A nanobody against a Saccharopolyspora DNA methyltransferase

Let's begin with the surface the nanobody covers: a patch of helices and adjoining loops, where acidic side chains lie among leucines, alanines and a proline. It belongs to our target, a class I SAM-dependent DNA methyltransferase from an unclassified Saccharopolyspora. Every structure and outcome here is a computed prediction, untested by experiment.

The target sequence: MRDFAESSRREQAAAFDTIGGAYDAAFGQREAQLAAGEWLAGALPQRARVLDLGCGTGLPTAAQLVDAGFDVTGVDISAEMLRLARGNVPEADLHRRDMLTLRPDGADGLGRFDAATAFFSLLMLSRAEIAEMLATLGRLLVPGGLLALSMVEMDQDYQQVSFLGSEIRVSGYPRQELSRMLEPARFTILEDHVVAYQPTDTSTGAEPEMQHYLRCRRD

The starting nanobody: QVQLQESGGGLVQAGGSLRLSCAAAGRTSSIRLMGWFRQAPGKEREFVGTMYVRWGITYYADSVKGRFIISRDNAKNTVYLQMNSLKPEDTAVYYCAARSGKRGSLLGLDYWGQGTQVTVSS

Modelled complex:
């Protein structure tokens, strides 16, 4: 199991190494994601420690968080995404790392954070790994810490799809199912909404997706 | 130390377009965020849209998304608001605003223009 998971994560990383900056070009309108980042900017003091899980190119979220005056740590498994992020957001503390290995303590521990963002990044994990990652986020956040989370609404567990010319695996939940996972993971839901999103016209003409946004507080 | 001047307001028929300009003067290199707000008579000032100047990242209110476009002239310290498919409910005084510090965008705006009237008739 551990060997398969590591190999699979290396395949996901390789796909995003190939995709690189094309991701930002394909997804031009990200108002709901930016609104969640502005919620954090209004809710936290200057120099708050914020973790950006699956930070990609650093745009728009790590850039938004640095601009708000936060102490930003970004994590991604793609070397190419992080190369772009270092150019876009040199102020951020960027790590090439599997999010499932994150811990607050120990030699390579990151400490605890006042908030975390996970925008369309947990969906790259299996459902079992998503459940594990929610527990990990509980350990990485201080009590009362904030979480901004987004997923694509779907009923899939690690399903192979074609994305921007690469093969990736994605998971997701129906809205109510994902929402019910948060309180057992010791999160209080502050806001829960779904947004219809139309991909830009350079995509395959894919159908609108429903994006599920959650704003949470760690108990 | 930053002065903002709006221009381009006026009267337009529903379905029409207008382009507002906001010229910045003074210590313009410190500007991190520039954006647009509006206030209709008897209503509170409402966010319209903003740009994180360094990266060109734009963010819009739901009420204007898809109809309004913020752009910047890189050779000038000028931000534009292209308003398309205008509706009577878009009638308001439009204000340009800017932030020069590291603060929350909506609550940390340090500089405001005097406003320009936009009136959309039926």
């Amino acid at each position: 199991m551990r060997d398969f998971a590591e190999s699979s994560r290396r395949e996901q990383a390789a796909a995003f190494d190939t995709i690189g900056g094309a991701y930002d070009a394909a997804f031009g309108q990200r108002e709901a994601q930016l609104a969640a980042g502005e919620w954090l900017a209004g809710a936290l003091p200057q120099r708050a420690r914020v973790l950006d899980l699956g930070c990609g190119t650093g745009l728009p979220t790590a850039a938004q968080l640095v601009d708000a005056g936060f102490d930003v740590t970004g994590v991604d498994i793609s070397a190419e995404m992080l190369r772009l992020a270092r150019g876009n957001v040199p102020e951020a503390d960027l790590h090439r790392r599997d999010m499932l290995t994150l811990r607050p303590d120990g030699a390579d521990g990151l400490g605890r954070f006042d908030a975390a963002t996970a925008f369309f990044s947990l969906l790259m994990l299996s459902r079992a790994e998503i459940a594990e990652m929610l527990a990990t986020l509980g350990r990485l956040l201080v009590p009362g810490g904030l979480l901004a989370l987004s997923m694509v609404e779907m009923d899939q567990d690690y399903q192979q799809v074609s994305f921007l010319g690469s093969e990736i695996r994605v998971s997701g939940y129906p809205r109510q199912e994902l929402s019910r996972m948060l309180e057992p993971a010791r999160f209080t839901i502050l806001e829960d909404h779904v947004v219809a999103y139309q991909p830009t016209d350079t995509s395959t003409g894919a159908e609108p997706e429903m994006q599920h946004y959650l704003r949470c507080r760690r108990d | 130390q930053v002065q903002l001047q709006e221009s381009g307001g006026g009267l337009v028929q529903a379905g029409g377009s207008l382009r507002l300009s906001c010229a910045a003067a003074g210590r313009t290199s410190s500007i991190r965020l520039m954006g647009w707000f509006r206030q209709a008579p008897g209503k509170e000032r409402e966010f319209v849209g903003t740009m994180y100047v360094r990266w060109g990242i734009t963010y819009y209110a739901d009420s204007v998304k898809g109809r309004f476009i913020i752009s910047r002239d890189n050779a000038k310290n000028t931000v534009y608001l292209q308003m398309n498919s205008l509706k009577p409910e878009d009638t308001a005084v439009y204000y340009c605003a800017a932030r020069s510090g590291k603060r929350g965008s909506l609550l940390g705006l340090d500089y405001w223009g005097q406003g320009t009237q936009v009136t959309v008739s039926s």

Residues are numbered sequentially along each chain, without an antibody numbering scheme. All substitutions are in the nanobody, and each mutant is made from, and compared with, the best design so far, which we'll call the current lead.

1. We start in CDR1, with asparagine in place of Arg32, which only grazes the target's Asp67. The mutant ranks worse. Asparagine does rest against Asp67 and hydrogen-bond to it, so the contacts don't explain the result. We keep the starting design.

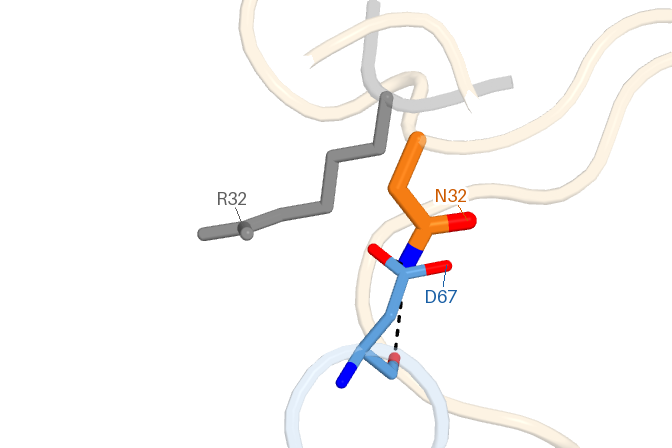
Asparagine (orange) in place of Arg32 (gray), with the target's Asp67 (blue). Only one of the repeated predictions is pictured each time, with dashes for its possible hydrogen bonds; the text counts only contacts that most of the models share.

2. Next comes arginine in place of Tyr52 in CDR2. The tyrosine hydrogen-bonds to the target's Glu38 and Gln64 and lies against Gln64 and Asp67. This one ranks far worse, and the nanobody can no longer be placed reliably. Even among acidic neighbours, a flexible positive side chain seems a poor substitute for the ring and its hydroxyl.

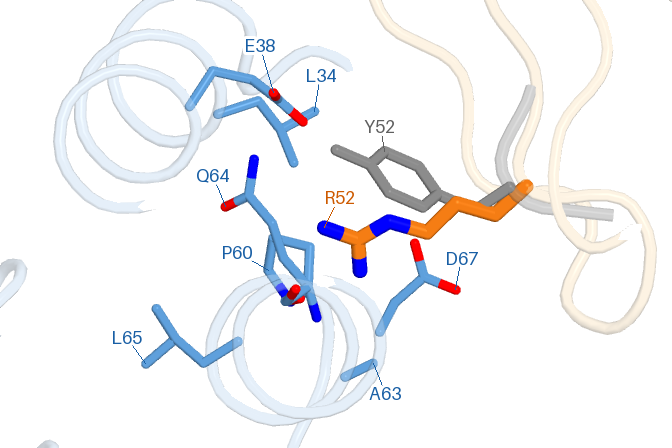
Arginine in place of Tyr52, overlaid on the earlier pose, near target residues including Glu38, Gln64 and Asp67.

3. In CDR3 we have valine in place of Leu106, which just brushes the target's Glu38. The mutant ranks better and becomes the current lead. Valine sits against Glu38, and its backbone hydrogen-bonds to that residue, perhaps because a shorter side chain lets the loop approach. The gain comes although the nanobody's Tyr52 loses its hydrogen bonds and its Tyr59 comes away from the target's Glu31.

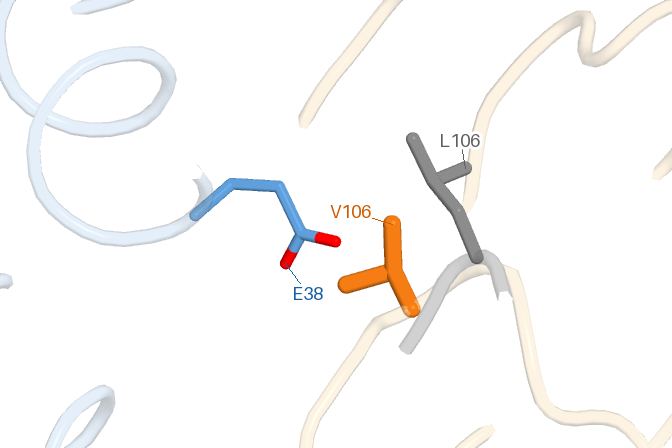
Valine in place of Leu106, with the target's Glu38.

4. Now take asparagine in place of Leu33, a CDR1 residue in faint contact with the target's Asp67. It ranks worse, so leucine stays. The contact remains faint, and the nanobody's Tyr52 even recovers its hydrogen bonds. The interface offers no explanation, though leucine may help support the nanobody's own loops.

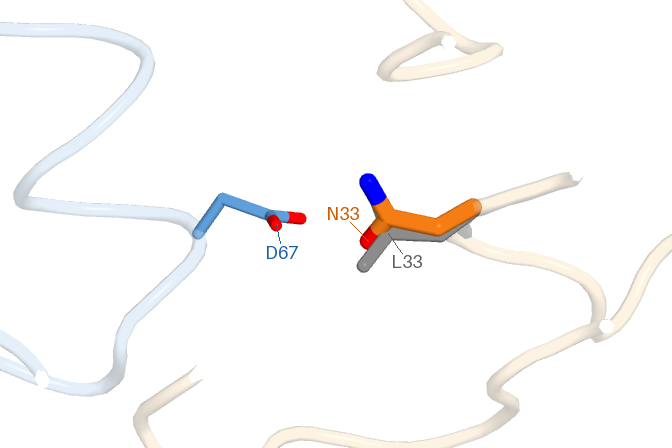
Asparagine in place of Leu33, with the target's Asp67.

5. Here is aspartate in place of Gly108, a CDR3 position with no lasting contact with the target. The result ranks better, and we carry it forward. Aspartate makes no lasting contact either, but a hydrogen bond appears between the backbones of the nanobody's Arg103 and the target's Asp67. The effect is probably indirect, through the shape of the loop.

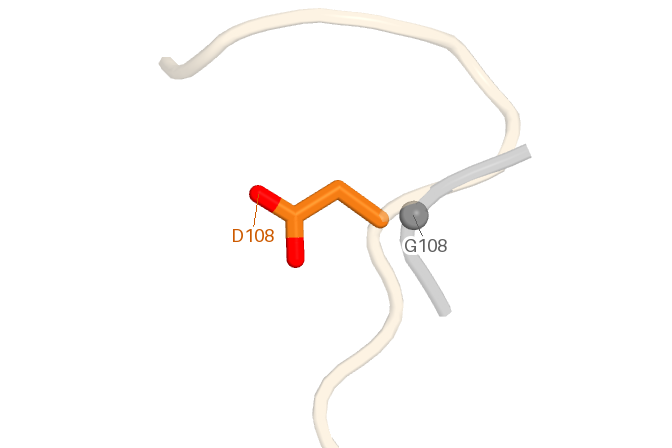
Aspartate in place of Gly108, with no target residue near enough to draw.

6. Staying in CDR3, consider methionine in place of Lys102. In the current lead, this lysine skims the target's Gln46, Glu91 and the stretch from Val66 to Gly69. The mutant ranks far worse, with no dependable binding arrangement. Such light contacts hardly account for so large a drop; methionine may simply be ill suited to these partly acidic surroundings.

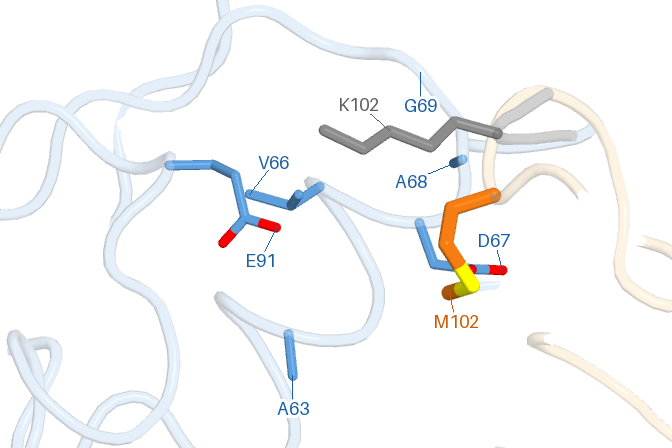
Methionine in place of Lys102, overlaid on the earlier pose, near target residues including Val66, Asp67 and Glu91.

7. This mutant combines leucine in place of Val53 in CDR2 with isoleucine in place of Val106 and serine in place of Asp108 in CDR3. Of the old residues, only Val106 steadily touches the target, at Glu38. The combination ranks worse. Isoleucine preserves the Glu38 contacts, but the nanobody's Arg99 and Arg103 lose their hydrogen bonds to the backbone of the target's Asp67, and Tyr52 parts from the target's Gln64. Removing Asp108 may undo its earlier benefit, though we can't separate the substitutions.

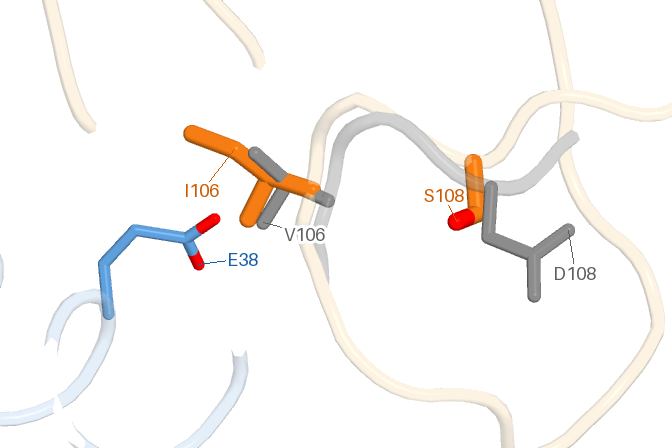
Isoleucine in place of Val106 and serine in place of Asp108, with the target's Glu38.

8. We return to asparagine in place of Arg32, now with Val106 and Asp108 present. The arginine still only brushes the target's Asp67. This time the mutant ranks about the same, and the current lead stands. Asparagine also makes only slight contact, while the nanobody's Lys102 settles against Asp67. The effect of this substitution apparently depends on the rest of the design.

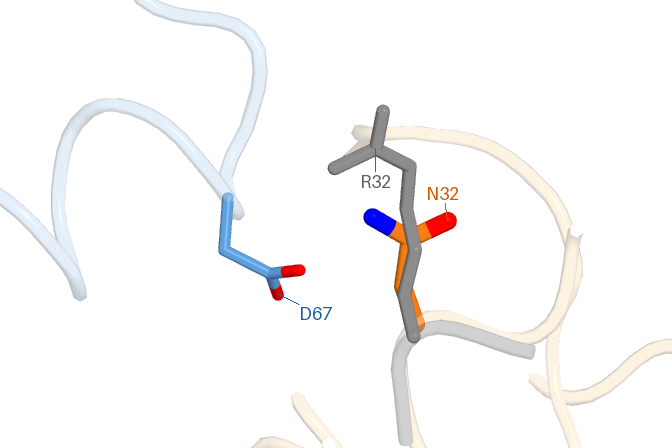
Asparagine in place of Arg32, beside the target's Asp67.

9. What about serine in place of Arg99? This CDR3 arginine forms a salt bridge with the target's Asp67 and hydrogen-bonds to its backbone. The mutant ranks far worse, and no convincing complex emerges. Serine has neither the reach nor the charge, which suggests that the arginine is an anchor.

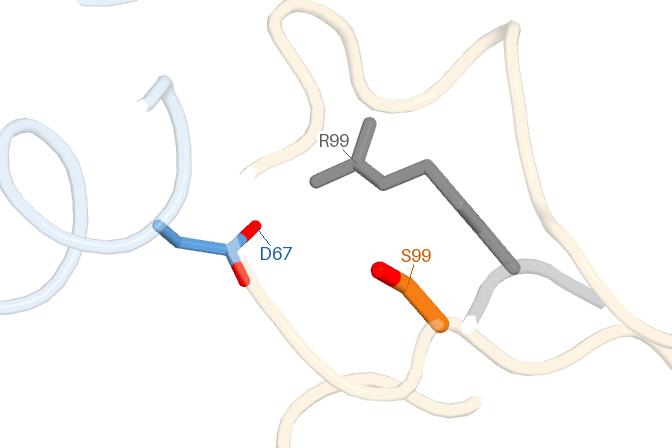
Serine in place of Arg99, with the target's Asp67.

10. Three substitutions arrive together: asparagine in place of Arg32, proline in place of Lys102, and isoleucine in place of Leu109 in CDR3. Arg32 and Lys102 lightly touch the target at and around Asp67, while Leu109 has no stable contact. The mutant ranks better, and all three enter the current lead. Asn32 hydrogen-bonds to Asp67, Pro102 presses against it, and Ile109 stays out of steady contact. The nanobody's Tyr52 regains its bond to the target's Gln64, and Ser105 meets the target's Ala41. Proline might stiffen the loop as methionine could not, but no single substitution can take the credit. We do learn that position 102 needn't be positively charged in this setting.

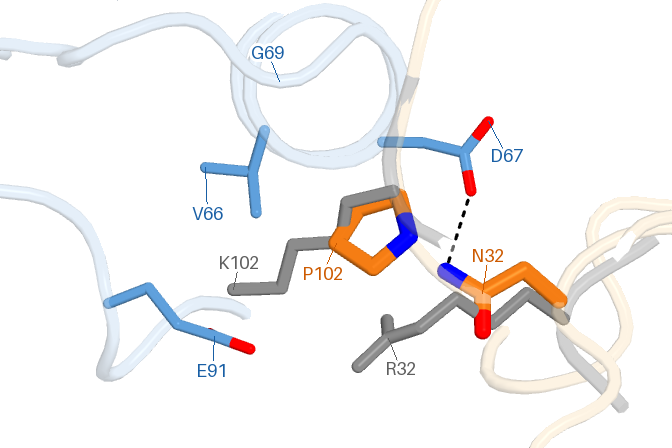
Proline in place of Lys102 and asparagine in place of Arg32, with the target's Val66, Asp67, Gly69 and Glu91.

11. Over in CDR2, we have glutamine in place of Tyr52, isoleucine in place of Arg54, and phenylalanine in place of Ile57. On the target, the tyrosine engages Gln64 and Asp67, the arginine pairs with Glu91 and bonds to the Asn88 backbone, and the isoleucine rests on Leu34 and Pro60. Together they rank far worse, leaving the nanobody's placement uncertain. A lost ring, a lost salt bridge or crowding at position 57 could each contribute.

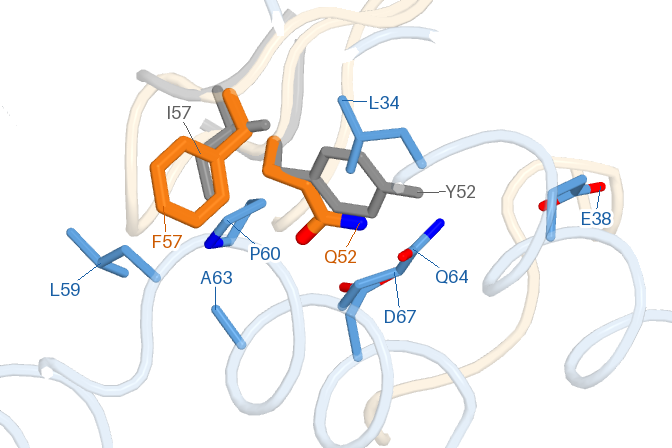
Phenylalanine in place of Ile57 and glutamine in place of Tyr52, overlaid on the earlier pose, near target residues including Leu34, Pro60 and Gln64.

12. Next is glycine in place of Arg103, whose backbone in CDR3 hydrogen-bonds to that of the target's Asp67. The ranking is essentially unchanged, and arginine is retained. Glycine makes the same bond, so the main chain seems to do the work here.

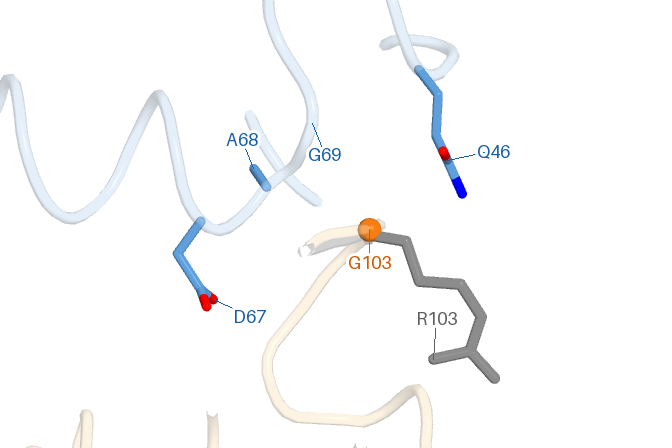
Glycine in place of Arg103, with the target's Gln46, Asp67, Ala68 and Gly69.

13. Now consider phenylalanine in place of Tyr52, tyrosine in place of Arg99, and glutamate in place of Pro102. Each old residue contacts the target's Asp67, and Tyr52 also bonds to its Gln64. This mutant ranks far worse and yields no trustworthy complex. Losing Arg99 may be enough, given the serine result, but the missing hydroxyl or a negative charge beside Asp67 could matter too.

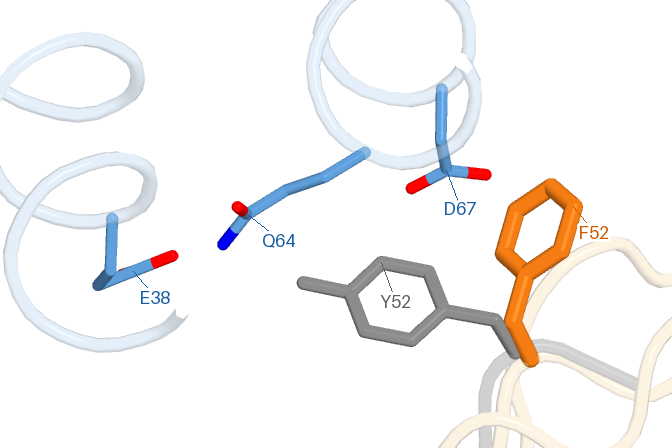
Phenylalanine in place of Tyr52, overlaid on the earlier pose, with the target's Glu38, Gln64 and Asp67.

14. With valine in place of Thr58, we change a CDR2 residue that scarcely reaches the target's Glu31 and Leu34. The mutant ranks about level with the current lead and isn't kept. Valine grazes only Leu34, and the threonine hydroxyl appears to matter little.

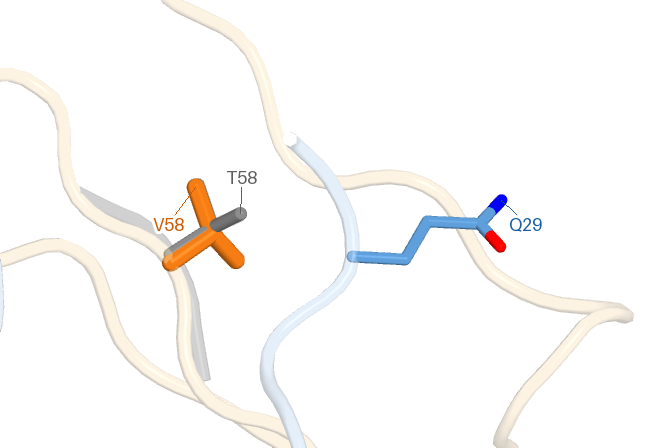
Valine in place of Thr58, with the target's Gln29.

15. Back in CDR3 comes arginine in place of Gly104, which shares a backbone hydrogen bond with the target's Ala68. It ranks worse, so glycine remains. That bond gives way to glancing contacts with the target's Ala41, Gly42, Leu44, Gln46 and Ala68. The nanobody's Tyr52 also loses the target's Gln64, and Arg99 loses its bond to the backbone of the target's Asp67. The bulky side chain probably displaces the loop.

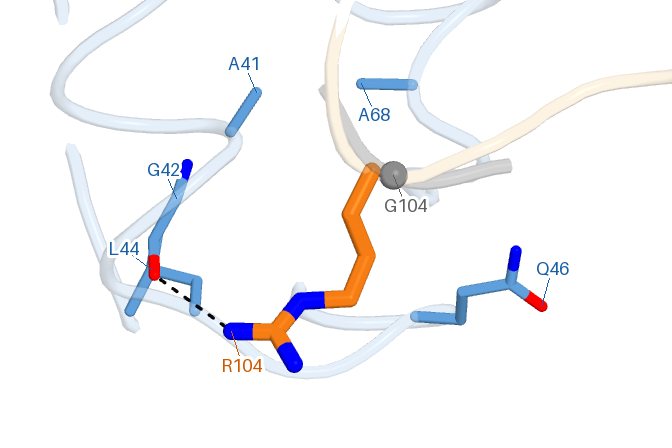
Arginine in place of Gly104, with the target's Ala41, Gly42, Leu44, Gln46 and Ala68.

The best design overall is mutant 10, carrying Asn32, Pro102, Val106, Asp108 and Ile109. It ranks far better than the start, and its interface is predicted with confidence.

Its sequence: QVQLQESGGGLVQAGGSLRLSCAAAGRTSSINLMGWFRQAPGKEREFVGTMYVRWGITYYADSVKGRFIISRDNAKNTVYLQMNSLKPEDTAVYYCAARSGPRGSVLDIDYWGQGTQVTVSS

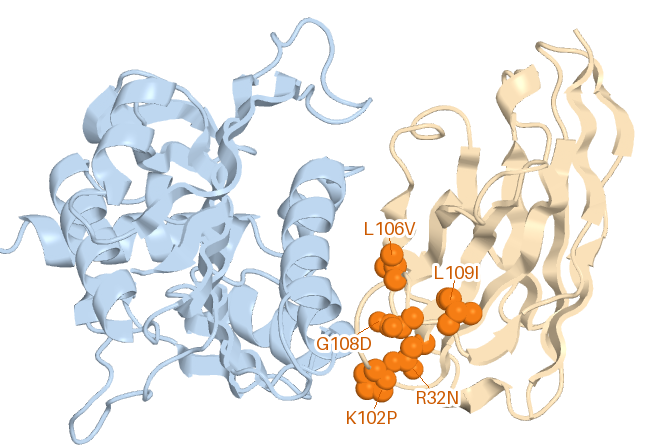
The final complex, with the target pale blue, the nanobody pale orange, and side chains that differ from the start as orange spheres.

So what does this target want? The predictions favor a binder that surrounds the target's Asp67, with arginine at 99 for the salt bridge and tyrosine at 52 lying across Asp67 and Gln64. Asparagine at 32 and proline at 102 join in, though their benefit is seen only together with Ile109. In CDR2, the favored design keeps Trp55, Ile57 and Tyr59 over the target's leucines, alanines and Pro60, and Arg54 paired with its Glu91, although none of these is tested alone.

In CDR3, the predictions favor a backbone lying close to the target, with glycine at 104, compact valine at 106 beside the target's Glu38, and aspartate at 108 apparently helping from a distance. The nanobody's positions 58 and 103 look more forgiving. The changes to avoid are arginine at 52 or 104, methionine at 102, asparagine at 33, and the loss of Arg99.